Editing a minibinder against a Paracoccaceae NUDIX hydrolase

The surface this minibinder covered on its target, a NUDIX hydrolase from Paracoccaceae, was a stretch of beta strands bordered by loops, with aromatic and aliphatic side chains lying among charged ones. The binder, 75 residues long, met it mainly through its fourth helix.

The target sequence: MSGVRLAVRAVVLDAGRLLLVNAYPGEQSDLWCAPGGGVEAGASLEDNLRREVHEETGLVVRPGRLLAVSEFHDPASGFHQVELFYRARLSGAAAGTRLADPAGVVNRLAWVDAGAMARLRFKPDCLARIAFGPDGPTVHDPLEVIVR

The starting binder: MEVRITPEEMRSEEKRREFLREFIEEFREEYGEVPKFVIRYVEKKFRKFAETGNENHLLDVMAKLLQLIEAAKPR

Here is the predicted structure of the unmutated complex.
Amino acid sequence: MSGVRLAVRAVVLDAGRLLLVNAYPGEQSDLWCAPGGGVEAGASLEDNLRREVHEETGLVVRPGRLLAVSEFHDPASGFHQVELFYRARLSGAAAGTRLADPAGVVNRLAWVDAGAMARLRFKPDCLARIAFGPDGPTVHDPLEVIVR
Amino acid sequence: MEVRITPEEMRSEEKRREFLREFIEEFREEYGEVPKFVIRYVEKKFRKFAETGNENHLLDVMAKLLQLIEAAKPR
């Protein structure tokens, strides 16, 4: 597989907590990220974001503004993905819903406040800033190598 | 550990099963057991690829497996 893939990720903040998904729940390592996935041609970025979040979490969101652009690259395979991070709000029916144990780690989804997030391993590095920090210009997170 | 996916080969159910088996064996040798939810994710995306021909499902698999490898490394 070659070329540069485009993906969308949702930054869903509800009642001071950020929605995260776990890439590898376990004692050895635990990596959290925002829900989302690859963009399919023929549908808008907003449609792709709604689809990917729903597939991954079961939740319905309304996309908002672009918060960040990040990318990562695996030199061995040549896999290269550019990720667009959009603010997203829960639909009215789902607003305020909690899915996660505030104390930490049990399942593939968690709602995490800013304090708890400081104790987690997460990607991209700017995620906490764009989720909990003040509004500002769209952030560009430099290219990261995900496999070394 | 490398992950390589060839869309041509992945049209074959036999090749998709072989790919997954080999990944699981190699991952076990280097890191440990592949979580079951990851296996189910890959199987779902491979099925969607078989049904639609949409290579984005294969890219979803690629991204997931590379993220799993990164998460499995020591901190």

All structures and binding effects here were predicted by a model, and experiments might show otherwise. Each step edited the incumbent, the best design up to that point.

Step 1 combined Q67K and R75W. The binder's Gln67, in helix 4, only grazed the target, while its terminal Arg75 lay against the like-charged target Arg121. The predicted outcome was a loss of binding. The variant could not be placed with confidence, so no contacts explained why removing an apparent repulsion had not been enough.

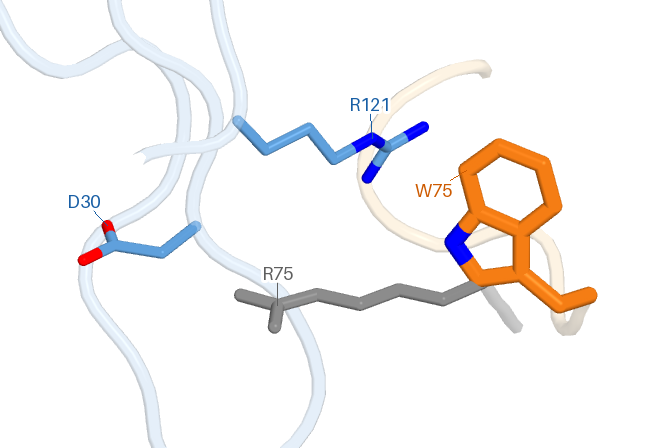
R75W overlaid on the earlier pose near target Asp30 and Arg121, with the old side chain gray, the new one orange and target residues blue. Here and below, any dashes link polar atoms that lie close in one sampled model; some don't hold up in repeat predictions, and the text doesn't count them.

Step 2 paired F37V with D60T. Binder Phe37, in helix 3, rested on target Pro25, and Asp60, in helix 4, formed a salt bridge with target Arg5. The pair likely disfavored complex formation in the model, and no reliable pose emerged. Losing either the ring or the charge pair could have been responsible.

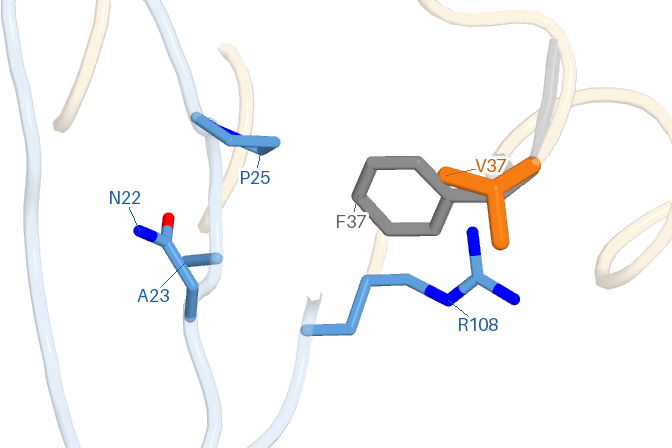
F37V overlaid on the earlier pose, near target Ala23, Pro25 and Arg108.

Step 3 made F37H and K73R, replacing the ring on target Pro25 and a tail lysine that brushed the target's C-terminus. Applied to the starting binder, these edits were predicted to be beneficial, and the variant became the incumbent. Binder His37 hydrogen-bonded to target Asn107 and the backbone of target Ala23, while binder Arg73 lay against target Arg148. A ring able to hydrogen-bond plausibly suited these loops, although either edit may have contributed and some hydrogen bonds elsewhere were lost.

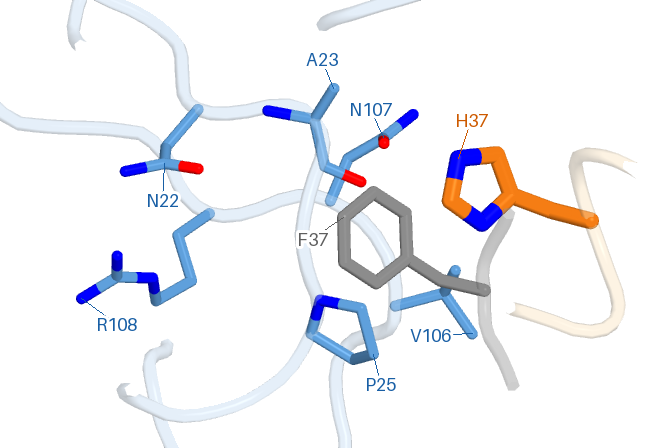
F37H among target Ala23, Pro25 and Asn107.

Step 4 tried P7I and F27N. Pro7, in binder helix 1, touched target Met1, and Phe27, in helix 2, touched target Tyr24. The computed outcome was weaker binding, without a dependable pose. The proline's rigidity or the phenylalanine's hydrophobic bulk may have been needed.

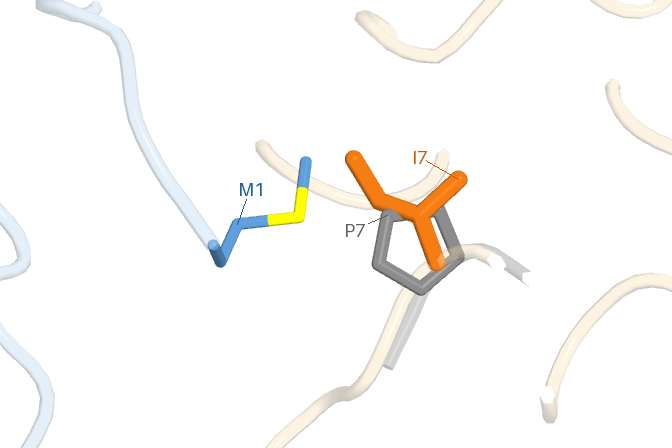
P7I overlaid on the earlier pose, beside target Met1.

Step 5 put E70F and A71K into helix 4. Binder Glu70 contacted target Leu31 and paired with target Lys123; binder Ala71 nestled against the target's Tyr24 and Leu31, its backbone bonded to target Ser29. By prediction, the edits likely disfavored the complex. The placement was uncertain, but I suspect crowding by the larger side chains, or loss of the acid.

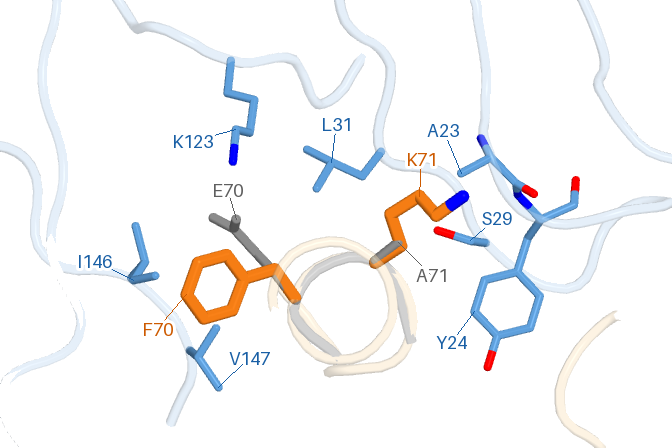
E70F and A71K overlaid on the earlier pose, near target Tyr24, Leu31 and Lys123.

Step 6 joined V3A to D60I. Binder Val3 skimmed target Ser77, and binder Asp60 still paired with target Arg5. The combination was predicted to be strongly detrimental and gave no trustworthy pose. Both replacements of Asp60 had now accompanied losses, suggesting that the salt bridge mattered, though neither was tested alone.

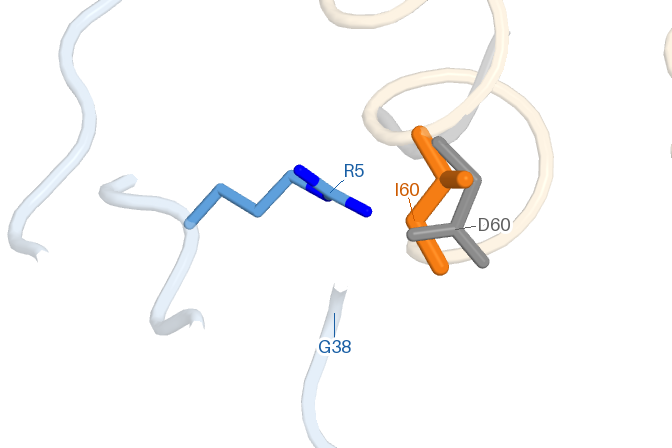
D60I overlaid on the earlier pose, by target Arg5 and Gly38.

Step 7 made Q67K and I69T in helix 4. Binder Gln67 lightly touched the target's Arg9, Ala23 and Cys33; binder Ile69 had no lasting target contact. The modelled outcome was a large loss of binding, with the pose unresolved. The old contacts did not explain it, though threonine might have destabilized the helix.

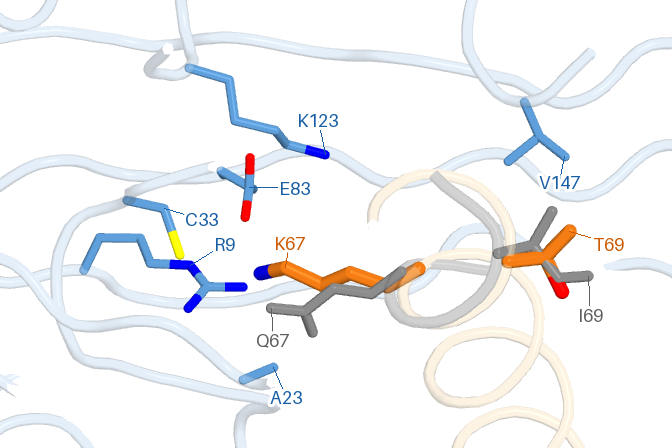
Q67K and I69T overlaid on the earlier pose, with target Arg9, Ala23 and Cys33.

Step 8 paired R4N with Q67K. Arg4, in the binder's opening loop, hydrogen-bonded to the backbone of target Ala76, and Gln67 made the same glancing contacts. These edits likely favored complex formation in the model, and both were carried forward. Binder Asn4 touched target Ser77 and bonded to the backbone of target Met1, which also gained a main-chain hydrogen bond with binder Ile5. Binder Lys67 found no steady partner, and Glu70 lost its bridge to target Lys123. Closer pairing of the two N-termini was a plausible source of the gain, though R4N was not isolated.

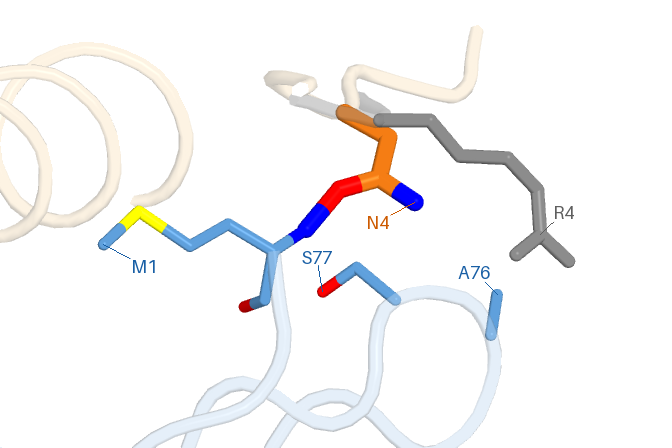
R4N with target Met1, Ala76 and Ser77.

Step 9 tried N4S and E70K. Binder Asn4 held the backbone of target Met1, while binder Glu70 now lay against the target's Leu31, Ile146 and Val147, bonding to that valine's backbone. The edits were predicted to be very harmful to binding, and no convincing pose was found. Serine may have been too short, or lysine unwelcome near the target's Arg121 and Lys123.

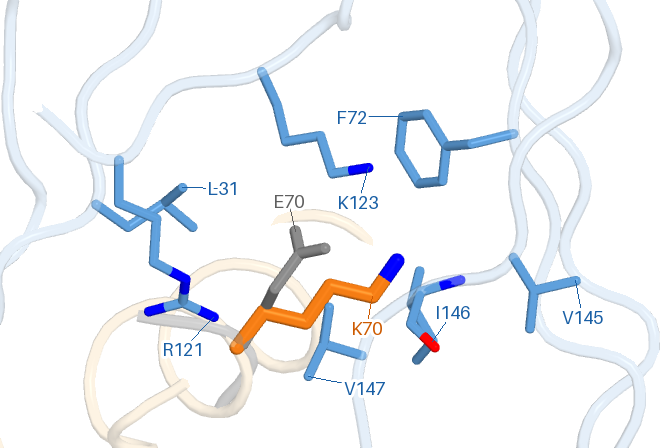
E70K overlaid on the earlier pose, among target Leu31, Arg121, Lys123 and Val147.

Step 10 introduced E33M and E55W. Binder Glu33, in a loop, grazed target Tyr24, and binder Glu55, in helix 4, grazed target Met1. The predicted outcome was a steep drop in binding, with no settled placement. Such faint contacts offered no explanation.

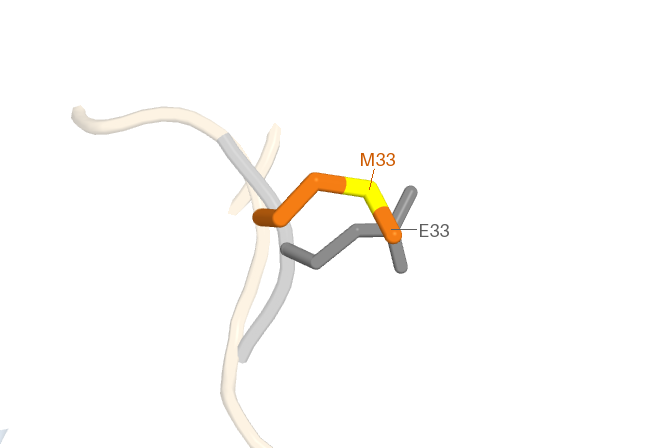
E33M overlaid on the earlier pose, with no target residue close enough to draw.

Step 11 made V3K and E33R in binder loops, where the valine brushed the target's Asp74 and Ser77 and the glutamate its Tyr24. As computed, the pair likely disfavored the complex by a wide margin. No pose was reliable, so blaming the added positive charge would be a guess.

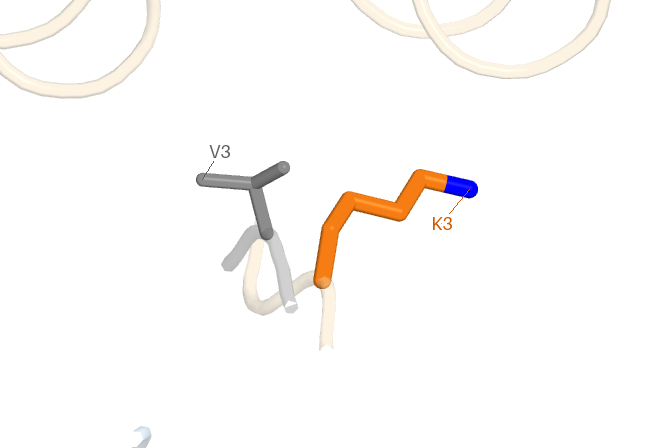
V3K overlaid on the earlier pose, with no target residue within drawing range.

Step 12 combined E33K and E70D, changing the binder glutamate near target Tyr24 and the one bonded to target Val147. This was predicted to be severely detrimental, and the binder could not be placed securely. Aspartate keeps the charge but shortens the reach, so length may have mattered at binder position 70. However, every variant at position 33 had also fared badly.

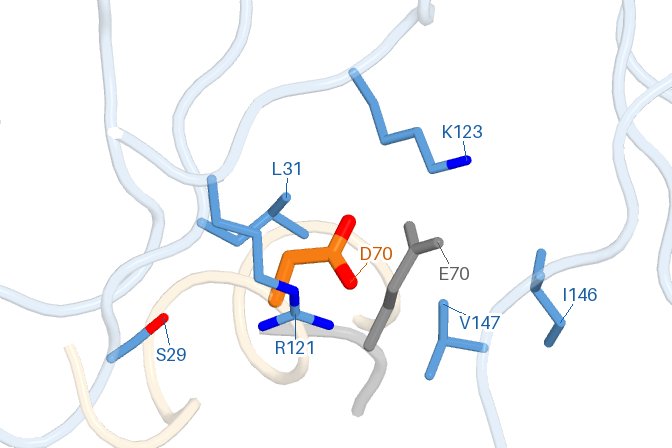
E70D overlaid on the earlier pose, near target Leu31, Ile146 and Val147.

Step 13 brought A63G and R75W. Ala63, in binder helix 4, sat on the target's Arg5 and Phe79, and binder Arg75 on target Arg121. The predicted outcome was a gain in binding, giving a new incumbent. Binder Gly63 kept only faint contact, while Trp75 lay against target Arg121. An indole suits a guanidinium neighbor better than another cation does, which may explain the gain. Still, R75W had been part of the loss in step 1, so the companion edit or the background apparently mattered.

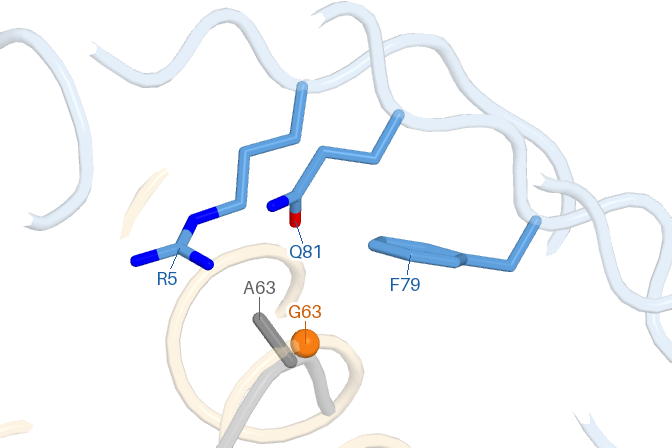
A63G facing target Arg5, Phe79 and Gln81.

Step 14 made A50G and H57Y, in binder helices 3 and 4, where neither residue consistently touched the target. In the model, they likely disfavored complex formation heavily. The new residues made no steady contact either, but binder Arg73 let go of target Arg148, and binder Glu55 of target Met1. The effect was presumably indirect, perhaps through shifted helix packing.

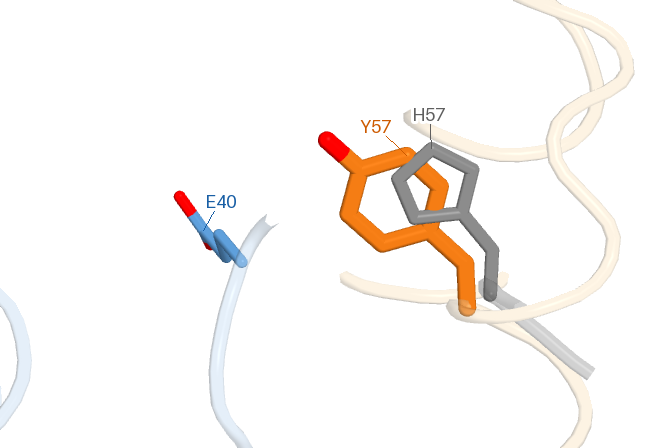
H57Y with target Glu40.

Step 15 placed H37Y and R40Q in helix 3. Binder His37 bonded to the backbones of the target's Ala23 and Val105, and binder Arg40 skimmed target Gly104. The edits were predicted to be beneficial and were kept. Binder Tyr37 retained the bond to target Ala23, rested on the target's Pro25 and Arg108, and hydrogen-bonded to that arginine. Binder Gln40 had no steady contact, but binder Lys48 gained a salt bridge with target Glu40, and binder Glu33 a backbone hydrogen bond to target Tyr24. Tyrosine seemed to unite phenylalanine's packing with histidine's polarity, though R40Q may have shared the credit.

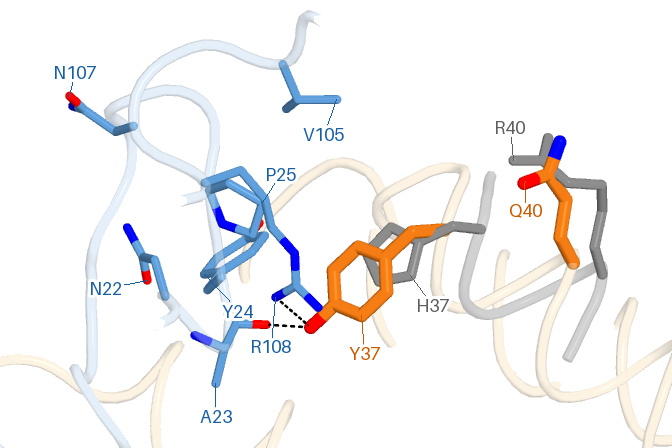
H37Y and R40Q near target Ala23, Pro25 and Arg108.

Step 16 tried K45R and A72L. Lys45, in binder helix 3, paired with target Glu40, and Ala72, in helix 4, touched target Tyr24. The computed outcome was a large loss of binding, without a credible pose. Since arginine preserves the charge, crowding by leucine seemed the likelier cause.

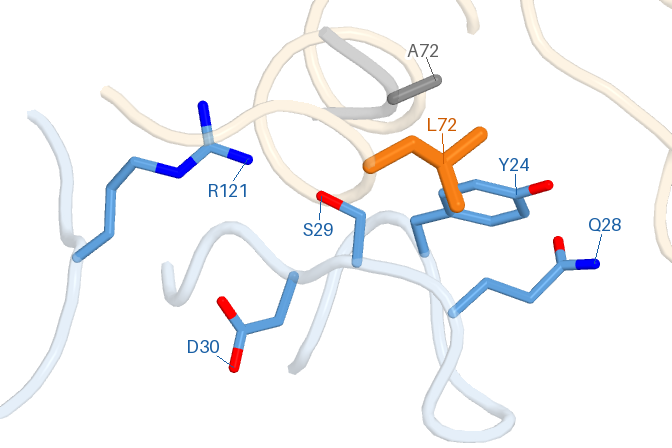
A72L overlaid on the earlier pose, by target Tyr24, Gln28 and Ser29.

The best design was therefore that of step 15, predicted to bind far better than the start and modelled with a confident interface. It carried R4N, F37Y, R40Q, A63G, Q67K, K73R and R75W.

Its sequence: MEVNITPEEMRSEEKRREFLREFIEEFREEYGEVPKYVIQYVEKKFRKFAETGNENHLLDVMGKLLKLIEAARPW

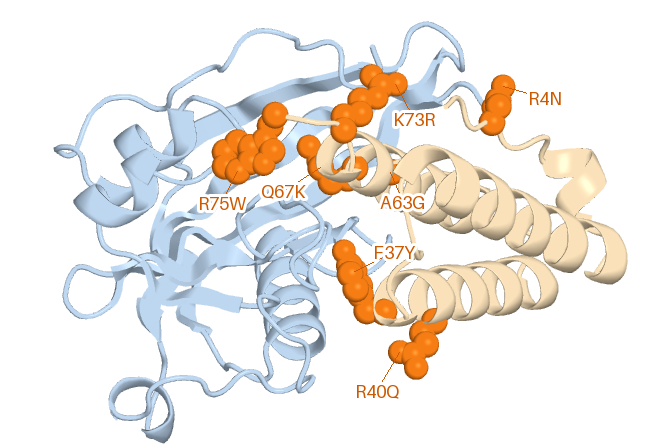
The final complex, with the target pale blue, the binder pale orange and side chains that differ from the start as orange spheres.

The predictions favored a binder whose helix 4 laid Leu58, Leu59, Met62 and Leu66 across the target's Met1, Phe79 and Ile146. That helix kept an aspartate at 60 for target Arg5, a glutamate at 70 beside the target's Leu31 and Ile146, and small residues at 71 and 72 against the loop bearing target Tyr24. Around this core, they favored a hydrogen-bonding aromatic at binder position 37, an asparagine at 4 for the target's N-terminus, helix 3 lysines facing the target's Glu40 and Glu55, and a tail with Arg73 on target Arg148 and Trp75 on target Arg121. They argued against replacing binder Glu33, Asp60 or Glu70, enlarging Ala71 or Ala72, or assuming that residues outside the interface were free to change. Because every edit came with a partner, each of these preferences remained an inference.